The target is a DUF167 domain-containing protein from Pirellulaceae, or possibly one domain of it.

Target sequence: MIEVAVHAKPGASKNVVGGTHDGRLQVRVTAPADKGKANAAIRKVLGKALSIPPSSIELISGATSRQKRFAIDADAQTADRIQNELQRLMTSG

Starting binder: SALPTAIAELVALVLLFVYLARATGGRVVRDPRFRERFLRIYRRKRRRRIREFRRQIASARGTEAHEDLVGALDSTVVRVLEKYQ

Folding the sequences together gives this model.
Amino acid sequence: MIEVAVHAKPGASKNVVGGTHDGRLQVRVTAPADKGKANAAIRKVLGKALSIPPSSIELISGATSRQKRFAIDADAQTADRIQNELQRLMTSG
Amino acid sequence: SALPTAIAELVALVLLFVYLARATGGRVVRDPRFRERFLRIYRRKRRRRIREFRRQIASARGTEAHEDLVGALDSTVVRVLEKYQ
């Protein structure tokens, strides 16, 4: 299980995953902040960026906060790939 | 088949969780042992459902709707846990 700390920017002009804000992976989504729409959008863009289904990504904290944490369920081979890609995304700012 | 049953169980578990949180004024949710047990059960059932779904992917639209539902359940669980911290 991989945990990823996210800094969310809802209401952005486009969906972008990459860079770091306060030690957290920055995720910009066009969805508004309200009623969990941002959370769903983040799962979708993060899933696309990591080439995994959004259902593999579980919100574990920050339901109403820009500072969120997600858990990713993956087998050992997939987990190595995901961690490498997360490191690349965090430095692509 | 097993897929509709697994979703129904997960939904029922979350609804029961929401009910208990509201009925006890958050008392149950603030108990760390209850929180740990509930999350262990939720994650185990969620993981099983993901595995079953992956074996039985039928269509892109069915997949998206299913993933949206799971995401909504996750968000509901976290929202309740954080409301009563």

All the structures and outcomes here are computed from a model's assessment of the interface, and none has been measured.

The first candidate changes the binder's arginine 47 to threonine, arginine 54 to glutamine and valine 78 to lysine. Here's my read on the trio: probably a large loss in affinity. In the starting design, Arg47 on helix 2 forms a salt bridge with target Asp73, and Arg54 hydrogen-bonds to target Ser56. Val78, on helix 3, rests against the target's Leu59, Ile60, Ser61 and Ala63. Threonine can't make that salt bridge, and lysine brings a charge to a fairly greasy spot, but the model can't place this variant reliably and no single substitution can be blamed. The starting design remains the current lead.

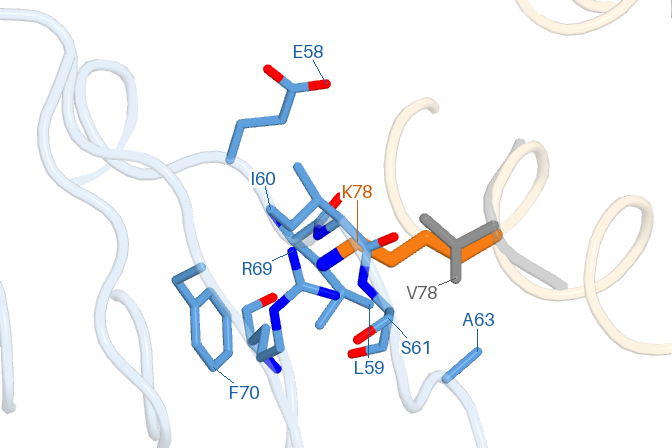
Valine 78 to lysine, overlaid on the starting pose, with the old side chain in gray, the new one in orange and target residues, including Leu59, Ile60, Ser61 and Ala63, in blue. Each close-up shows one of several predicted models, with close polar atoms joined by dashes; some don't hold up in repeat predictions, and the text doesn't count them.

Next come arginine 43 to lysine, arginine 47 to asparagine and glutamate 67 to proline. Carrying these, the predicted complex appears far less stable than the current lead, and its arrangement is uncertain. The binder's Arg43 had paired with target Glu58, while its Glu67 lay against target Pro54 and Ser55. Lysine keeps the charge at 43, but asparagine gives up the charge facing target Asp73, and proline tends to disrupt helices. Any of them could contribute, and all are dropped.

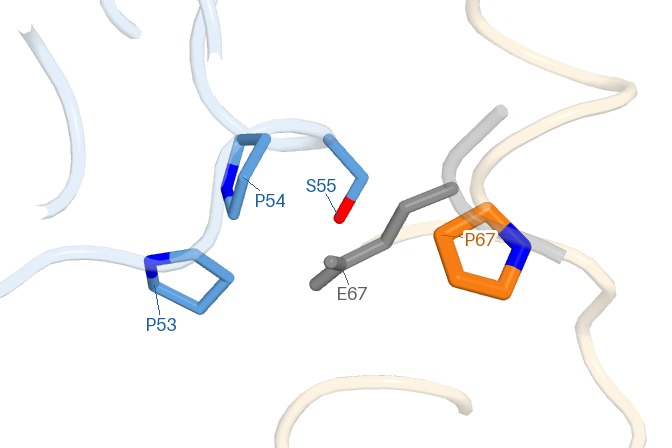
Glutamate 67 to proline, overlaid on the starting pose near target Pro53, Pro54 and Ser55.

Changing serine 75 to aspartate makes predicted binding stronger. On helix 3, the serine only grazed target Asn39, Leu59 and Ala63. Aspartate hydrogen-bonds to Asn39 and forms a salt bridge with the target's Arg43, which probably explains the gain. That arginine also trades a hydrogen bond to the binder's Glu67 backbone for one to the Gly71 backbone. Meanwhile, the binder's Arg46 loses its hydrogen bond to the backbone of target Ile57, but no longer sits close to the like-charged target Arg43. This candidate becomes the current lead.

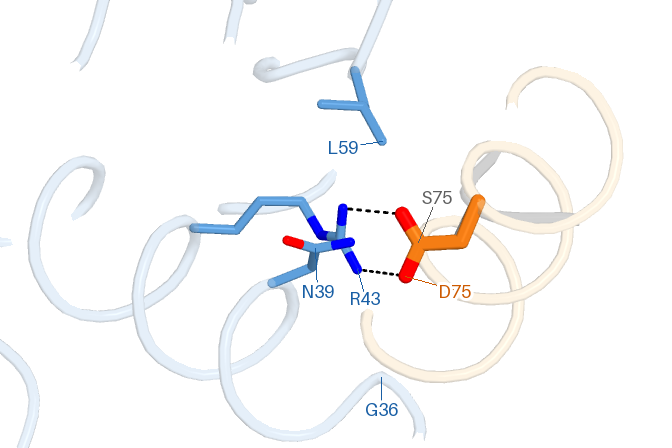
Serine 75 to aspartate, with target Gly36, Asn39, Arg43 and Leu59.

For this binder, histidine 66 to phenylalanine is predicted to help binding. The histidine, on helix 3, had no lasting contact with the target, and phenylalanine merely brushes target Ser55. So little contact doesn't really explain the improvement. Phe66 joins Asp75 in the current lead.

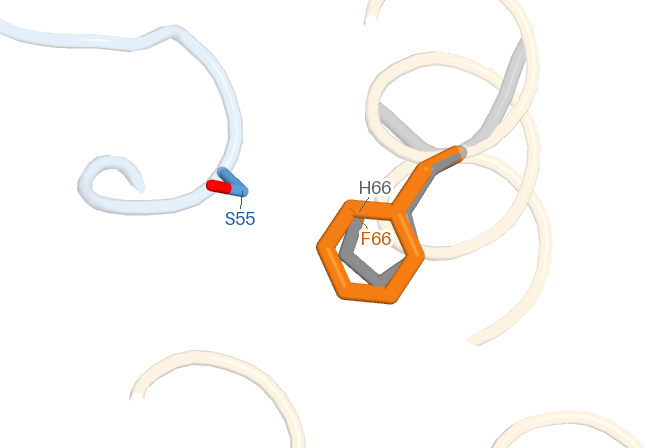
Histidine 66 to phenylalanine, beside target Ser55.

Here's my read on arginine 44 to glutamate: probably no real difference in affinity. This position lies on the binder's helix 2, right beside the Arg43 that pairs with target Glu58, yet neither side chain tried here engages the target. That is presumably why a full charge reversal is tolerated. The current lead keeps Arg44.

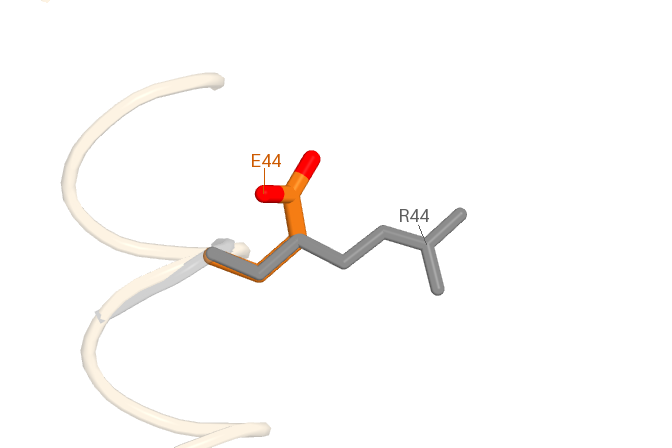
Arginine 44 to glutamate, with no target residue near enough to show.

With leucine 39 to arginine, isoleucine 57 to glycine and lysine 83 to arginine, the modelled complex appears more stable than the current lead. Leu39 on helix 2 made no consistent contact, whereas the longer arginine reaches the backbone of target Ile60 and donates a hydrogen bond. Binder positions 57, in a loop, and 83, on helix 3, stay clear of the target before and after. The binder's Arg43 also stops nestling against target Glu58, though their salt bridge survives. The new hydrogen bond is a tempting explanation, but Arg39 isn't tested alone. All three substitutions are carried forward.

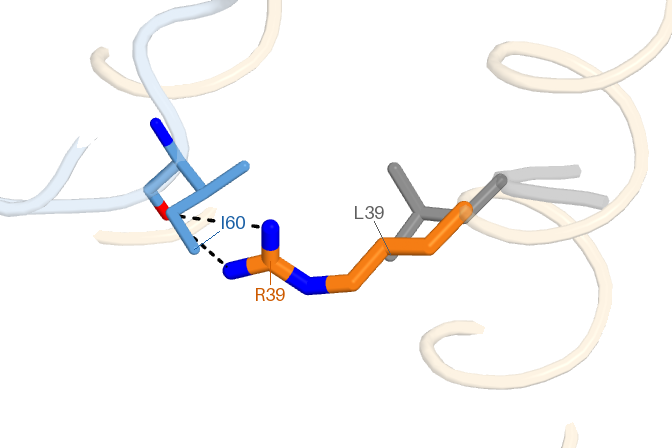
Leucine 39 to arginine, with target Ile60.

Together, arginine 54 to lysine, glutamate 64 to serine and aspartate 75 to glutamine make predicted binding weaker. Arg54 leaned on target Pro53 and hydrogen-bonded to Ser55 and Ser56, all of which lysine only skims. Serine loses the faint contact Glu64 had with target Lys44. Gln75 hydrogen-bonds to target Asn39 but, being neutral, forfeits the salt bridge to target Arg43.

The effects spread, too. The binder's Glu67 and Val70 lose hydrogen bonds and packing, respectively, at target Ser55, and its Arg46 is again close to target Arg43. I suspect both the lost charge pair and the looser hold on Ser55, though this candidate can't separate them. The current lead stands.

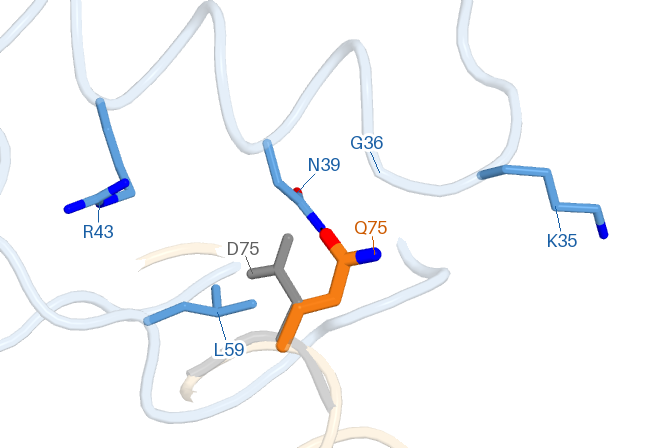
Aspartate 75 to glutamine, with target Lys35, Gly36, Asn39, Arg43 and Leu59.

For this binder, aspartate 74 to asparagine is predicted to be binding-neutral. Asp74 on helix 3 sits against target Glu58, putting like charges together. Asparagine removes that mismatch and hydrogen-bonds to target Arg43 and the backbone of target Leu59. However, the binder's Arg39 loses its bond to target Ile60, and its Val70 comes away from target Ser55. The gains and losses may simply cancel, and Asp74 stays.

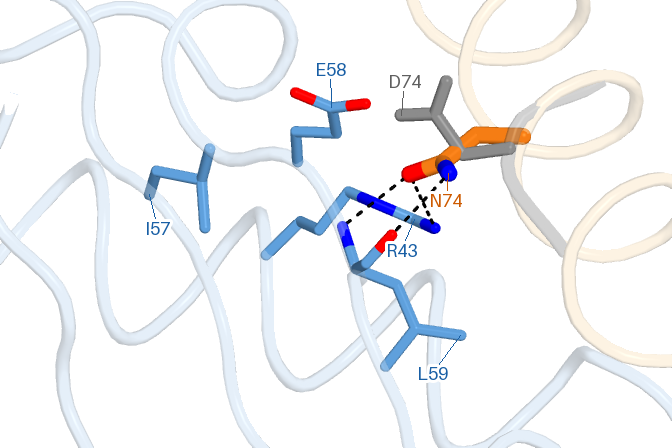
Aspartate 74 to asparagine, with target Arg43, Ile57, Glu58 and Leu59.

Here's my read on valine 78 to isoleucine: affinity probably stays about where it was. Both branched, hydrophobic side chains fit against target Leu59, Ile60, Ser61 and Ala63. The site seems to have room for the extra carbon without rewarding it, and the current lead keeps valine.

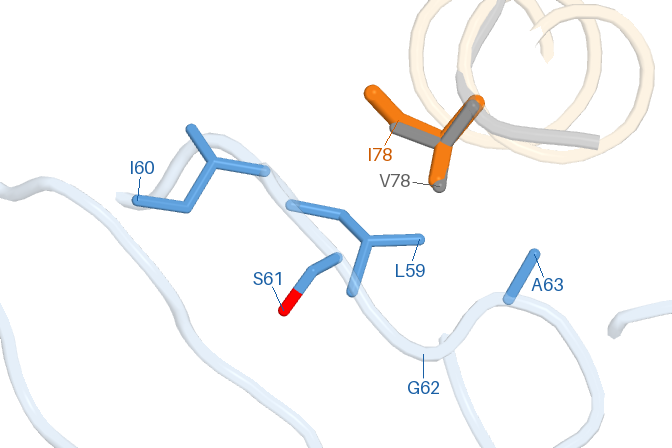
Valine 78 to isoleucine, along the target stretch from Leu59 to Ala63.

Carrying arginine 47 to glutamate, the computed complex appears far less stable than the current lead. The model no longer settles on a trustworthy pose. Arg47 formed a salt bridge with target Asp73, and glutamate would put a negative charge opposite that negative one. The threonine and asparagine tried earlier also lacked the positive charge, although they came with other changes. The same reversal made no real difference at binder position 44, which suggests that this particular pairing matters more than overall charge. Arg47 is retained.

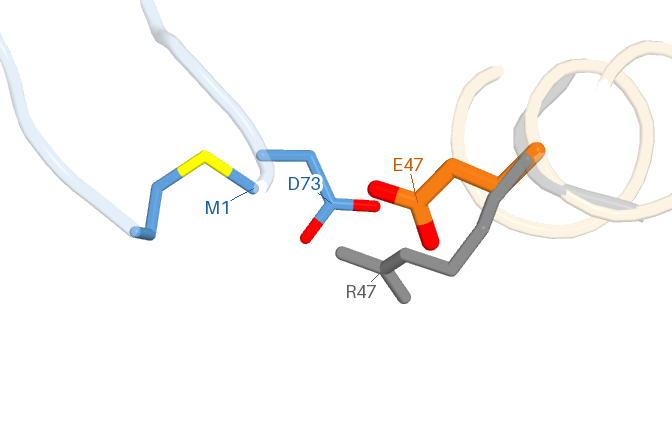
Arginine 47 to glutamate, overlaid on the current lead's pose near target Met1 and Asp73.

Combining tyrosine 42 to phenylalanine, arginine 46 to glutamate and aspartate 75 to asparagine makes predicted binding much weaker. Phe42 loses the tyrosine's light contact with target Glu58. Arg46 had lain against Glu58 and hydrogen-bonded to the backbone of target Ser55, whereas Glu46 touches Ser55 and pairs with target Arg43. Asn75 hydrogen-bonds to target Asn39 and meets Lys35 and Ala63, but has no salt bridge to Arg43.

The whole binder shifts. Its Glu67 finds target Lys44, but its Arg39 loses the bond to target Ile60, its Arg47 loses the salt bridge to target Asp73, and its Ile50 leaves target Ser55. New charge pairs apparently don't make up for the ones displaced, and the candidate is set aside.

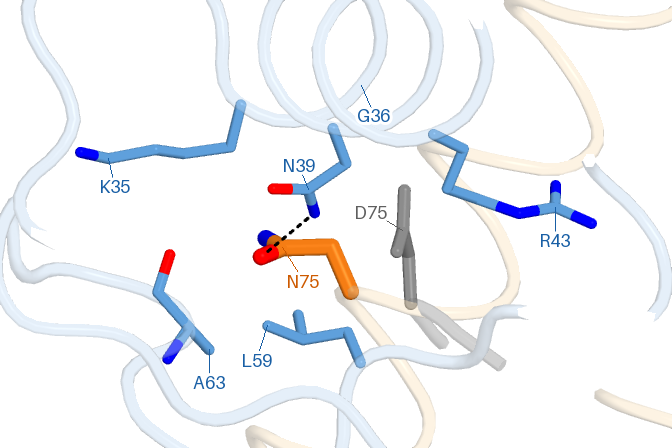
Aspartate 75 to asparagine, with target Lys35, Asn39, Arg43 and Ala63 among the residues shown.

For this binder, the combination of arginine 39 to tyrosine, arginine 46 to histidine and glutamate 67 to tyrosine is expected to hinder binding severely. No dependable pose emerges. In the current lead, all three original residues hydrogen-bond to the target: Arg39 to the Ile60 backbone, Arg46 to the Ser55 backbone, and Glu67 to both the backbone and side chain of Ser55. Rigid rings may be unable to reproduce those bonds, but their separate effects are unknown. None is kept.

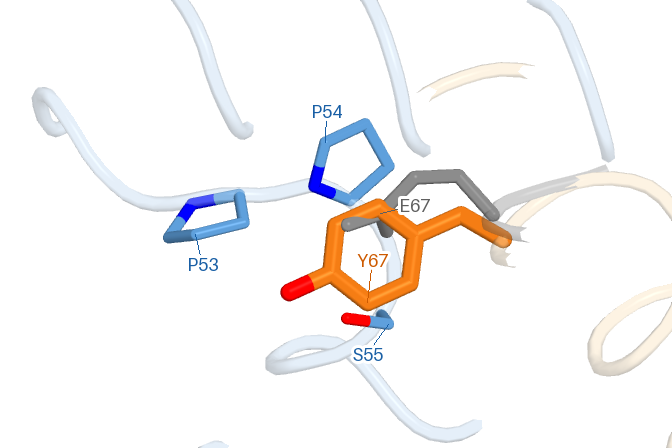
Glutamate 67 to tyrosine, overlaid on the current lead's pose near target Pro53, Pro54 and Ser55.

Here's my read on valine 70 to isoleucine: probably no meaningful change in affinity. Either side chain sits on helix 3 against target Ser55. As at position 78, a little more bulk finds no new partner, so Val70 remains.

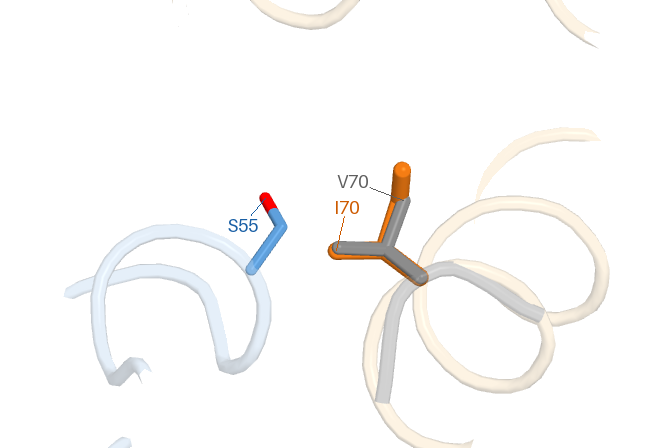
Valine 70 to isoleucine, beside target Ser55.

Carrying glutamate 67 to glutamine, the predicted complex appears far less stable than the current lead, with no convincing placement of the binder. Glu67 lies against target Pro54 and Ser55 and hydrogen-bonds to the latter. Glutamine is nearly the same size and shape, but it loses the charge and replaces an accepting oxygen with a donating amide group. The likely lesson is that this site needs the carboxylate itself, a strong acceptor for the serine's backbone NH and hydroxyl. Glu67 stays.

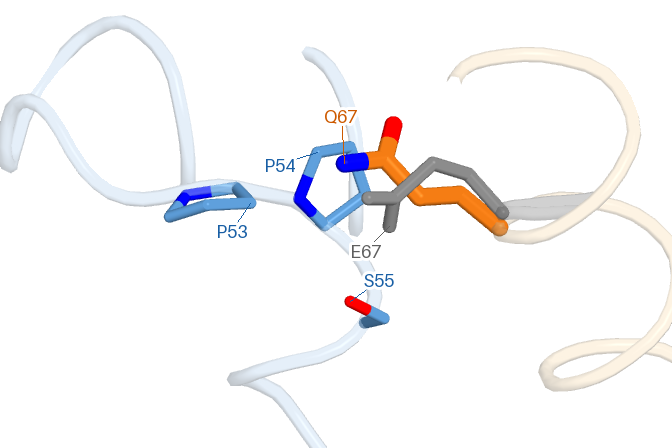
Glutamate 67 to glutamine, overlaid on the current lead's pose by target Pro53, Pro54 and Ser55.

Changing glutamate 67 to isoleucine makes predicted binding much weaker, and again the pose is unreliable. A hydrophobic side chain might suit target Pro54, but it can't hydrogen-bond to Ser55. Isoleucine, glutamine, tyrosine and proline all lack the carboxylate, which fits the same explanation. The current lead is unchanged.

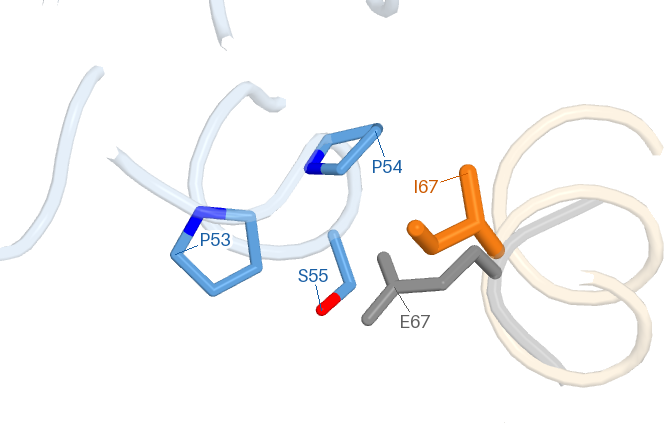
Glutamate 67 to isoleucine, overlaid on the current lead's pose next to target Pro53, Pro54 and Ser55.

For this binder, glutamate 64 to leucine looks binding-neutral in the model. Glu64 formed a salt bridge with target Lys44 in the starting design, but only grazes it in the current lead. Leucine loses that contact, while the binder's Arg79 picks up one with target Thr64. There was apparently little to lose here, perhaps because the binder's Asp68 still pairs with Lys44. The substitution isn't adopted.

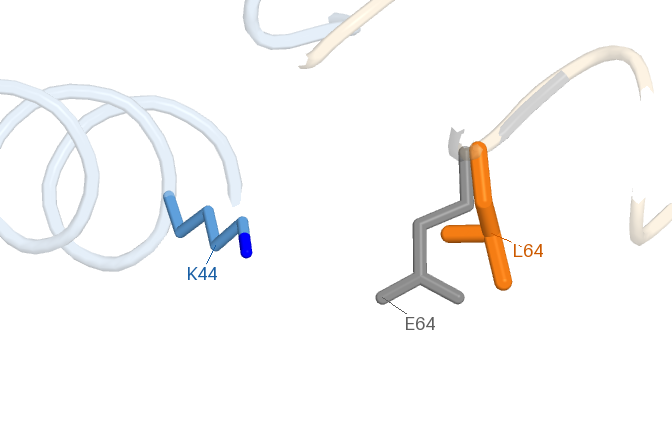
Glutamate 64 to leucine, near target Lys44.

The best design overall carries serine 75 to aspartate, histidine 66 to phenylalanine, leucine 39 to arginine, isoleucine 57 to glycine and lysine 83 to arginine. It is predicted to bind far better than the starting design, and the model is confident in its interface.

Final binder: SALPTAIAELVALVLLFVYLARATGGRVVRDPRFRERFRRIYRRKRRRRIREFRRQGASARGTEAFEDLVGALDDTVVRVLERYQ

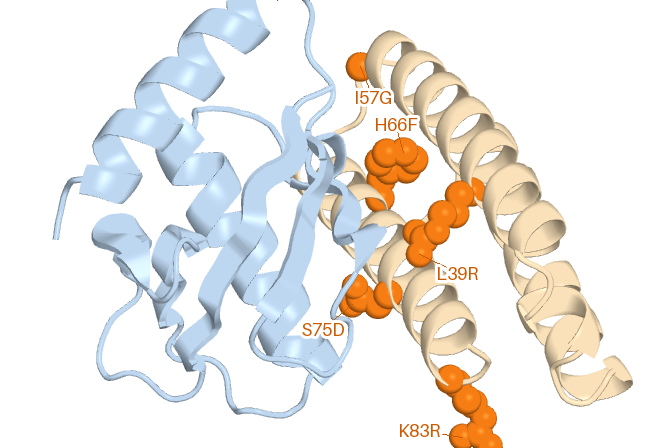
The final complex, with the target in pale blue, the binder in pale orange and the side chains that differ from the start as orange spheres.

For this target, the predictions favor a binder with precisely placed charges on two helices. The clearest preferences are glutamate at 67, hydrogen-bonding to target Ser55, and arginine at 47, facing target Asp73. Aspartate at 75 improves on serine, probably by engaging target Asn39 and Arg43. Phenylalanine is favored at 66, for reasons the contacts leave open.

Other parts of the modelled interface aren't tested individually. On helix 2, the binder's Arg39, Arg43, Arg46 and Arg54 meet the target's Ile60 backbone, Glu58, Ser55 backbone and Ser55–Ser56 pair, respectively, and its Ile50 rests on Ser55. On helix 3, its Asp68 pairs with target Lys44, and its Glu82 bonds to the backbone of target Gly62 and Ala63. Either valine or isoleucine serves for packing at 70 and 78, while 44, 64 and 74 tolerate the substitutions tried.

The predictions argue against reversing the charge at 47 or giving up the carboxylate at 67, even for something as similar as glutamine. They also give reason to be wary of neutralizing 75 or replacing several of the interface arginines at once.